# Substitutions in a minibinder against a MafI family immunity protein

The target was a MafI family immunity protein from Thermomonosporaceae. Its binding site was a largely helical surface, with many acidic residues set among aromatic and aliphatic side chains.

Target sequence: MNLFRTHEDYIELRRWESRLAALLESLADRLDIAEREDAAEYLAHGESGLLIEFVADWIGEDERPITDEERAVLLALAGELDEQVRDRVARSLSPPGGAGGL

Starting binder sequence: MSIEEIIEVFRRNSDRVEVISVVRRRSGSIHAKLLVRKSGEEFLAFIYKSPEGLFIMIKNIRRGKTSKLFAPPDALIRLYFDESSGRLIVEQLN

Structure prediction before any mutation:
Amino acid sequence: MNLFRTHEDYIELRRWESRLAALLESLADRLDIAEREDAAEYLAHGESGLLIEFVADWIGEDERPITDEERAVLLALAGELDEQVRDRVARSLSPPGGAGGL
Amino acid sequence: MSIEEIIEVFRRNSDRVEVISVVRRRSGSIHAKLLVRKSGEEFLAFIYKSPEGLFIMIKNIRRGKTSKLFAPPDALIRLYFDESSGRLIVEQLN
């Protein structure tokens, strides 16, 4: 009987979402107002996982500043969803040198 | 479907479509946002297209109700208004 597993899963989800919210607050001055508004919509409608990828995409495309801690949290949140999500986020955050990388 | 073809589906099936933004990334990802009017309702449509997939979320602005599609990047879509739910429904056609 695994009643605590369900409770622990809920607590882990709330903790993961709290870490995402804190990360977004840390990154707020690196996102424009439209991006912040879109982020709020994705959070409100259960798309927190896609939002991780969008944030990485927004930051990485323009090579916006990101601290080592912010990068590590973003990768950790992504990896806790799925290793493939982490890999996509890592690629998005990489410099745009991939044009020559066959 | 290209982003232009997706927007045209919205135009053919809506009373009015305003393209708020279309942002194309070097990675090949496209983020688009549309304001859509249909049957006296207003909707905000979020479109994300990448080489790996297509995501569309359509929110009835006043009611907060949403519809969503996750599909392959080359999916064909259809769009219709469901009066009972107040949703503008997006579905993969193929």
């Amino acid at each position: 009987m695994n009643l605590f597993r369900t409770h622990e899963d809920y607590i882990e989800l709330r903790r993961w979402e709290s870490r995402l919210a804190a990360l977004l607050e840390s990154l707020a001055d690196r996102l424009d107002i439209a991006e912040r508004e879109d982020a709020a919509e994705y959070l409100a409608h259960g798309e927190s996982g896609l939002l991780i990828e969008f944030v990485a995409d927004w930051i990485g495309e323009d090579e916006r500043p990101i601290t080592d801690e912010e990068r590590a949290v973003l990768l950790a949140l992504a990896g806790e969803l799925d290793e493939q999500v982490r890999d996509r986020v890592a690629r998005s955050l990489s410099p745009p040198g991939g044009a020559g990388g066959l | 479907m290209s982003i232009e073809e997706i927007i045209e589906v919205f135009r053919r099936n809506s009373d009015r479509v305003e393209v708020i933004s279309v942002v194309r990334r070097r990675s090949g990802s496209i983020h688009a946002k549309l304001l859509v009017r249909k049957s006296g309702e207003e909707f905000l449509a979020f479109i994300y297209k990448s080489p790996e997939g297509l995501f569309i979320m359509i929110k009835n602005i006043r009611r907060g109700k949403t519809s969503k599609l996750f599909a392959p990047p080359d999916a064909l879509i259809r769009l219709y208004f469901d009066e009972s739910s107040g949703r503008l429904i997006v579905e993969q056609l193929n």

The 94-residue minibinder faced this site mainly with its strands. Every structure and binding outcome here came from computation rather than measurement. Each candidate was made from the baseline, the best design up to that point, and compared with it.

## 1. K68R

Binder K68, on strand 5, lay against target E47, formed a salt bridge with it and hydrogen-bonded to the backbone of target H45. With K68R, predicted affinity was lower. The candidate could not be placed reliably, but arginine's broader head may have fitted poorly despite keeping the charge.

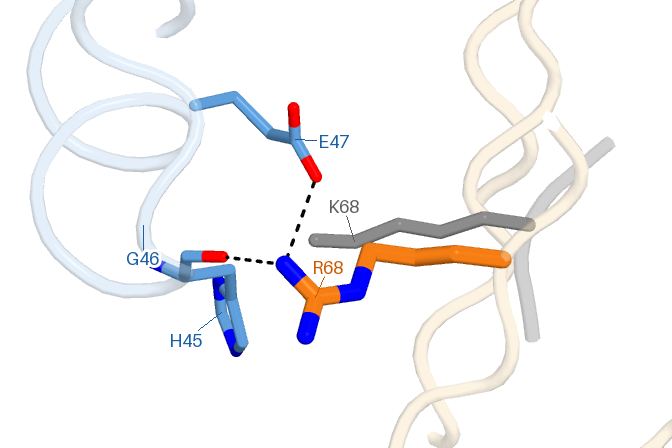
K68R near target H45, G46 and E47, with the old side chain in gray, the new one in orange and target residues in blue. The close-ups each come from a single predicted structure, whose polar contacts are dashed; some don't hold up in repeat predictions, and the text doesn't count them.

## 2. K33H

K33H replaced the strand 2 lysine that formed a salt bridge with target D38. The candidate ranked far lower. Its binding geometry was uncertain, though a short, mostly neutral histidine would probably lose that charge pairing.

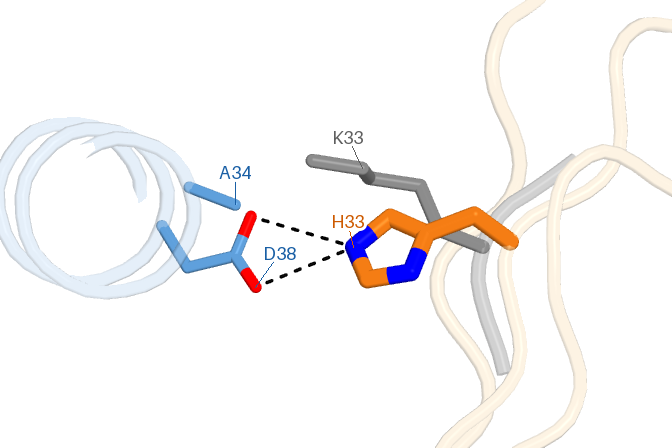
K33H beside target A34 and D38.

## 3. F55M

On strand 4, binder F55 rested against target E47 and L50. Predicted binding was greatly reduced by F55M. No dependable model of the complex emerged; a flexible methionine may have been a poor substitute for the flat ring.

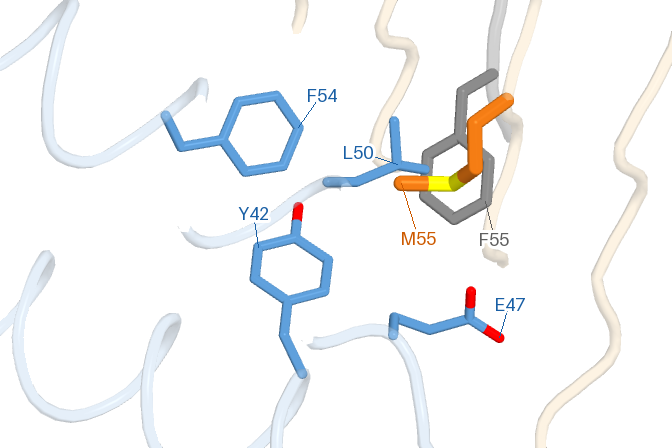
F55M with target Y42, E47, L50 and F54.

## 4. H31W/F46Y

This candidate enlarged binder H31 on strand 2, which touched target F54 and hydrogen-bonded to D57, and binder F46 on strand 3, which met target D38, E41 and Y42. It was predicted to bind more weakly. Crowding was possible, but the placement was unreliable and neither substitution was tested alone.

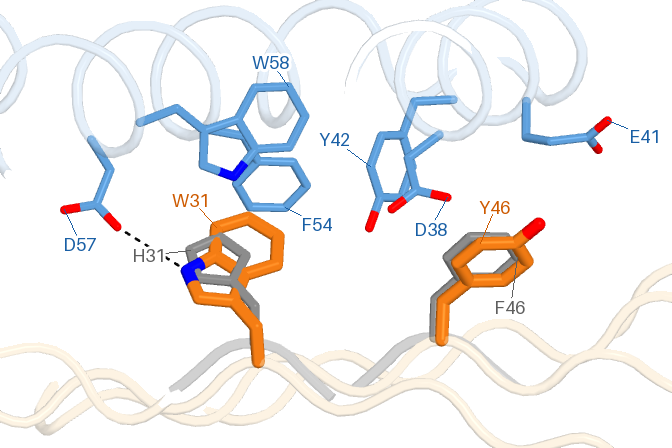
H31W/F46Y with target D38, E41, Y42, F54, D57 and W58.

## 5. G64K/K68H

Two strand 5 residues changed: G64, which only grazed target H45, and K68, which engaged target H45 and E47. Predicted affinity was much lower. The complex was not modelled with confidence. Loss of the K68 salt bridge was a plausible cause, although G64K could also have contributed.

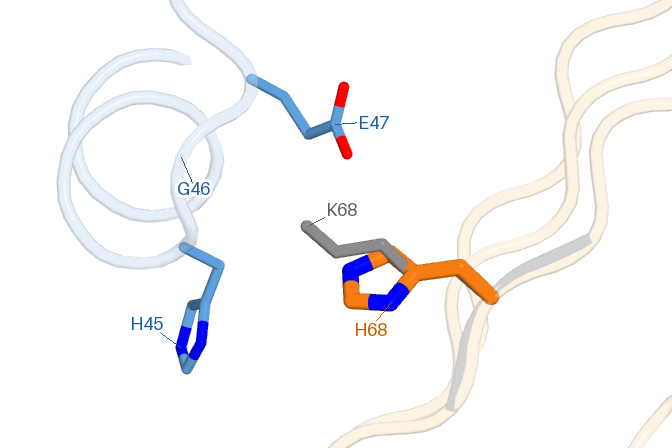
K68H near target H45, G46 and E47, with the variant superimposed on the earlier design's pose.

## 6. T66V

T66V exchanged a hydroxyl for a methyl group where binder strand 5 leaned on target H45. The candidate ranked higher and replaced the starting design as the baseline. Valine kept the contact, perhaps offering the histidine ring a better nonpolar surface. Elsewhere, binder R25 gained a salt bridge with target D57, which may also have helped.

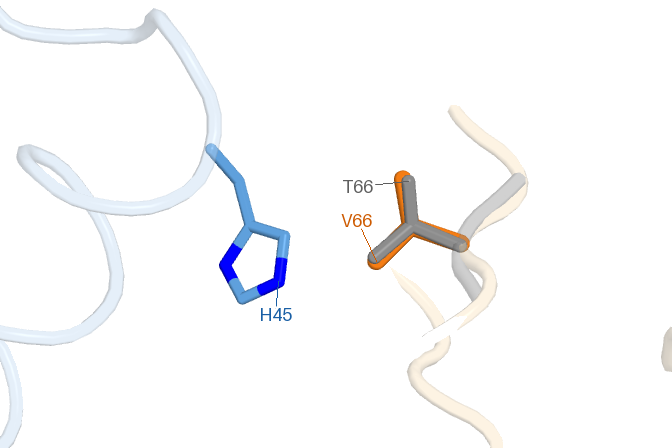
T66V next to target H45.

## 7. K68H

K68H was next made alone, removing the lysine that linked target E47 and the H45 backbone. Predicted binding was reduced. Histidine touched and hydrogen-bonded to target E47 but made neither the salt bridge nor the backbone bond, a likely source of the penalty. Binder M57 also lost touch with target H45, while binder R25 traded target D57 for E35 and D62 and approached the like charge of target R64.

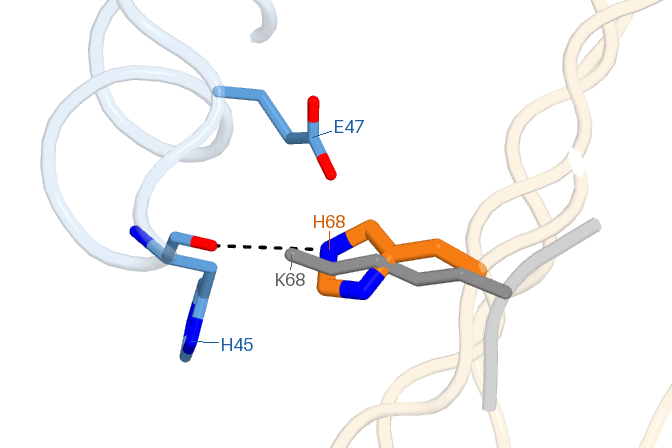
K68H with target H45 and E47.

## 8. H31Y

Binder H31, in contact with target F54 and hydrogen-bonded to D57, became tyrosine. This candidate was predicted to bind more tightly, and H31Y joined T66V in the baseline. Tyrosine preserved the hydrogen bond while spreading across target F54, D57 and W58. Its longer ring apparently covered more of the aromatic patch without giving up the polar partner.

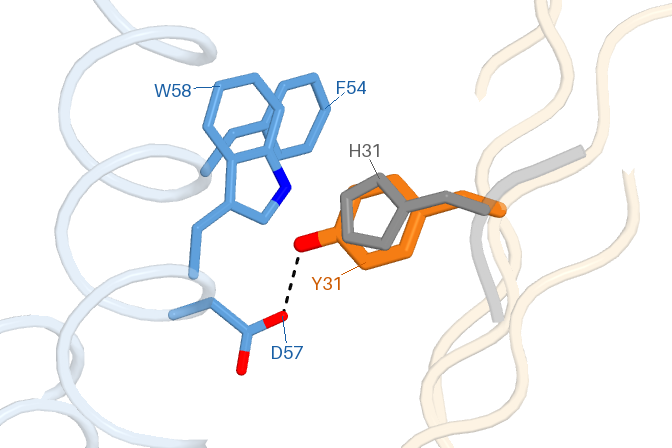
H31Y beside target F54, D57 and W58.

## 9. G64L

G64L added a side chain where the binder's glycine had only marginal contact with target H45. The candidate ranked lower. Leucine made no firmer contact; binder S27 gained a backbone hydrogen bond to target E61, and binder R25 lost its salt bridge with target D57. The local contacts did not explain the result.

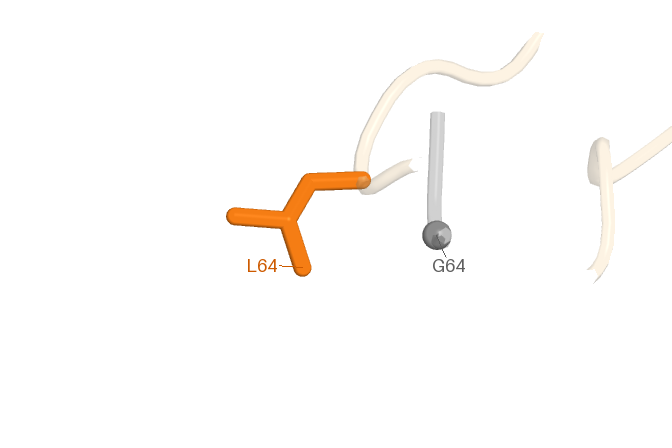
G64L, with no target residue near enough to be drawn.

## 10. V23R/G53M

Neither binder V23 on strand 1 nor G53 on strand 4 had a persistent contact with the target. With V23R/G53M, predicted affinity was higher, and both substitutions were carried forward. The arginine formed salt bridges with target D32 and E35, and the methionine settled against target L50. Both plausibly extended the interface with matching chemistry, but their contributions were not separated.

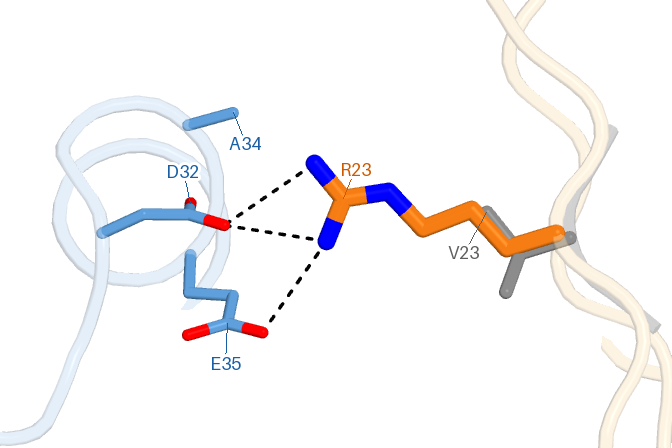
V23R near target D32, A34 and E35.

## 11. F46N

F46N put a small amide in place of the binder ring lying across target D38, E41 and Y42. The candidate was predicted to bind more weakly. Asparagine scarcely reached target D38 and Y42, suggesting that this position needed enough bulk to meet the helix.

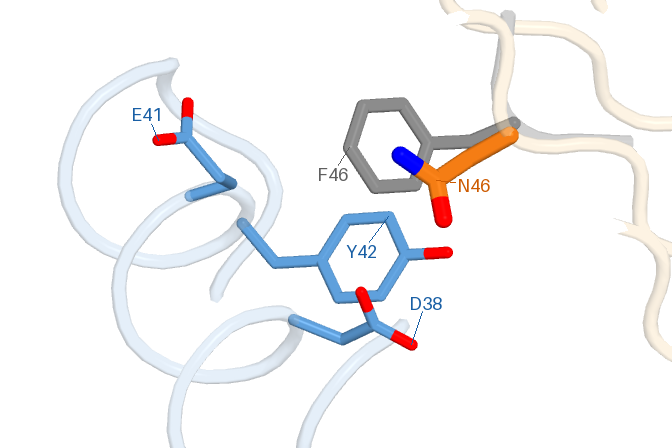
F46N with target D38, E41 and Y42.

## 12. K59R/K68L

Two binder lysines were replaced: K59 on strand 4, salt-bridged to target E41, and K68, the partner of target H45 and E47. Predicted binding was sharply reduced. Arginine retained the E41 salt bridge, whereas leucine merely brushed target E47. The lost polar contacts made K68L the likelier cause, in line with the other substitutions there, though a cost from K59R was not excluded.

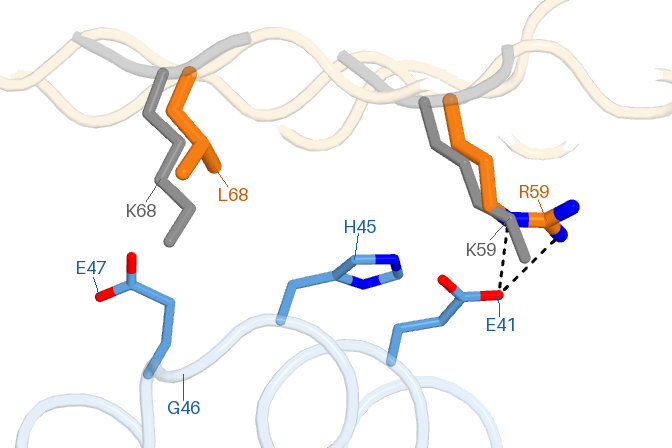
K59R/K68L with target E41, H45, G46 and E47.

## 13. M57F/F70E

Binder M57 on strand 4 lay against target E41, Y42 and H45, and binder F70 on strand 5 against target E47 and L50. The M57F/F70E candidate ranked far lower. F57 kept the methionine's partners, but E70 made no lasting contact, and binder F46 lost target Y42. Repulsion from target E47, disruption by the bulkier F57, or both could have been responsible.

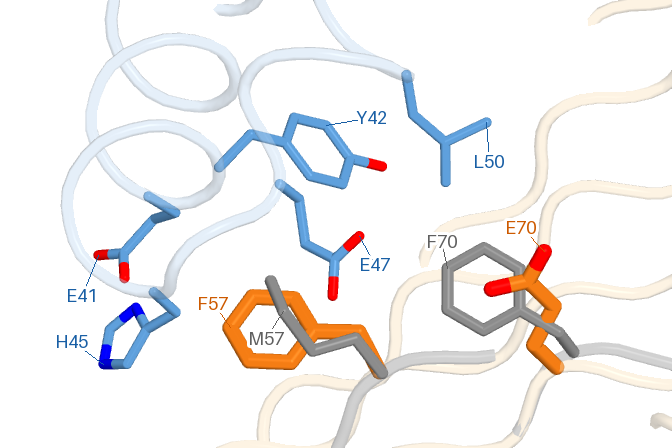
M57F/F70E with target E41, Y42, H45, E47 and L50.

## 14. F70H

F70H placed a polar ring where the binder's phenylalanine met target E47 and L50. Predicted binding was essentially unchanged, and the baseline kept F70. Histidine hydrogen-bonded to target E47, which may have offset the lost packing.

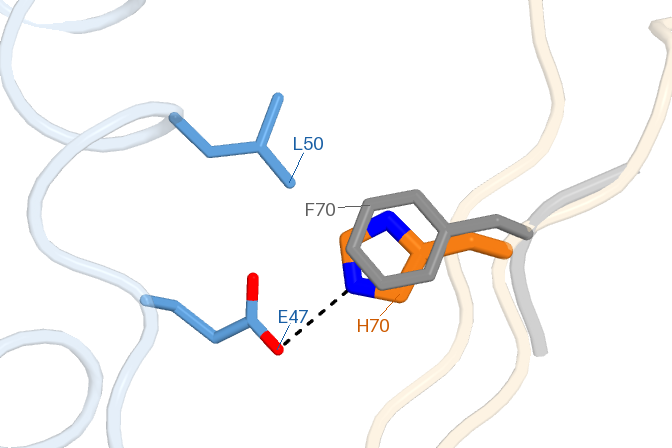
F70H beside target E47 and L50.

## 15. K33M

K33M swapped the binder lysine paired with target D38 for an uncharged chain of similar size. Predicted affinity was far lower. No trustworthy pose was obtained, but together with K33H the result suggested that the positive charge mattered here.

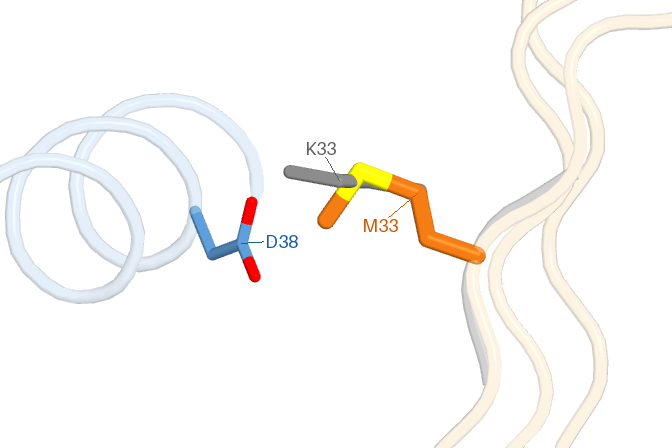
K33M near target D38, with the variant overlaid on the earlier design's pose.

## 16. F55Y

F55Y added a hydroxyl to the binder ring resting on target E47 and L50. The candidate ranked about level with the baseline, which retained F55. Tyrosine kept both contacts and added a hydrogen bond to target E47 without evident benefit. Set beside F55M, this pointed to the aromatic ring as the useful feature.

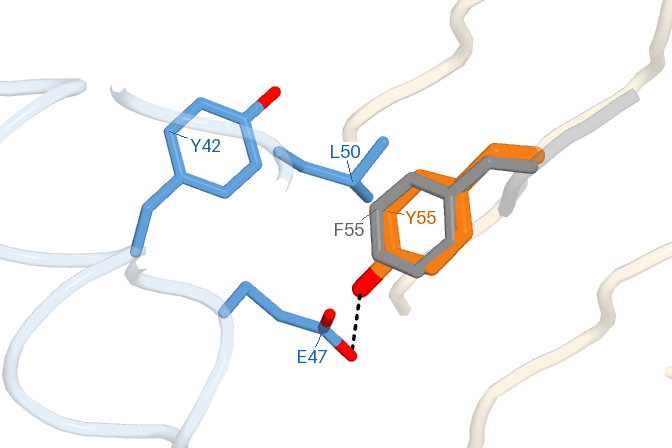
F55Y with target Y42, E47 and L50.

## 17. Y31V

Y31V shortened the binder residue that spanned target F54, D57 and W58 and hydrogen-bonded to D57. The candidate was predicted to bind much more weakly. Valine held no consistent contact, probably leaving the aromatic patch uncovered. New interactions elsewhere, including a hydrogen bond from binder Y48 to target D57, did not appear to compensate.

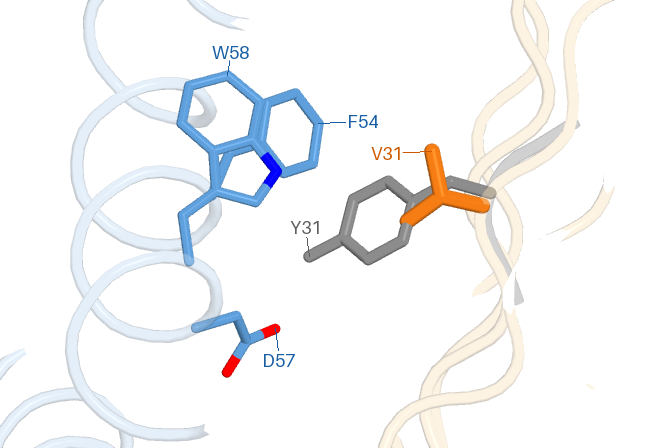
Y31V beside target F54, D57 and W58.

## The final design

The best design was candidate 10, which carried V23R/H31Y/G53M/T66V and ranked far higher than the start, with a confidently predicted interface.

Final binder sequence: MSIEEIIEVFRRNSDRVEVISVRRRRSGSIYAKLLVRKSGEEFLAFIYKSPEMLFIMIKNIRRGKVSKLFAPPDALIRLYFDESSGRLIVEQLN

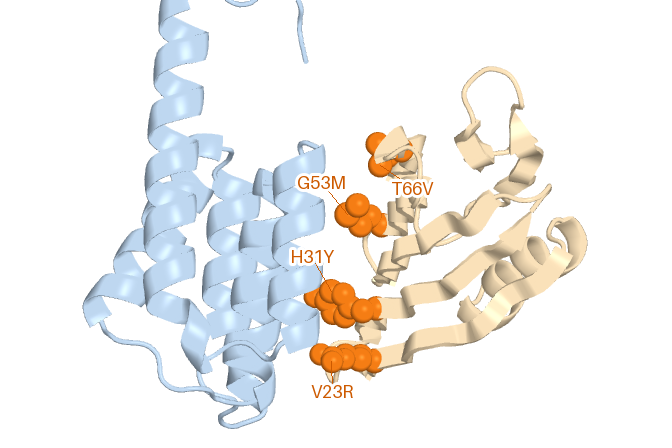
The whole final complex, with the target in pale blue, the binder in pale orange and side chains that differ from the start as orange spheres.

## What this target wants from a binder

The predictions favored positive side chains opposite the target's acids. The clearest cases were binder K33 at target D38, and binder K68 at target E47 and the H45 backbone, where even arginine fell short. Binder R23, R25, R26 and K59 supplied further salt bridges, although their individual value was not isolated.

They also favored aromatic rings along the binder's strands: tyrosine at 31 for target F54, D57 and W58, phenylalanine at 46 for target D38, E41 and Y42, and phenylalanine or tyrosine at 55 for target E47 and L50. Binder position 70 accepted phenylalanine or histidine, and valine was preferred to threonine at 66, against target H45. Binder Y48, M53 and M57 completed the modelled packing.

The predictions argued against neutralizing binder K33, replacing K68, removing the rings at 31, 46 or 55, or putting leucine at 64. An acid at 70, facing target E47, also looked unfavorable, though it was tried only alongside another substitution.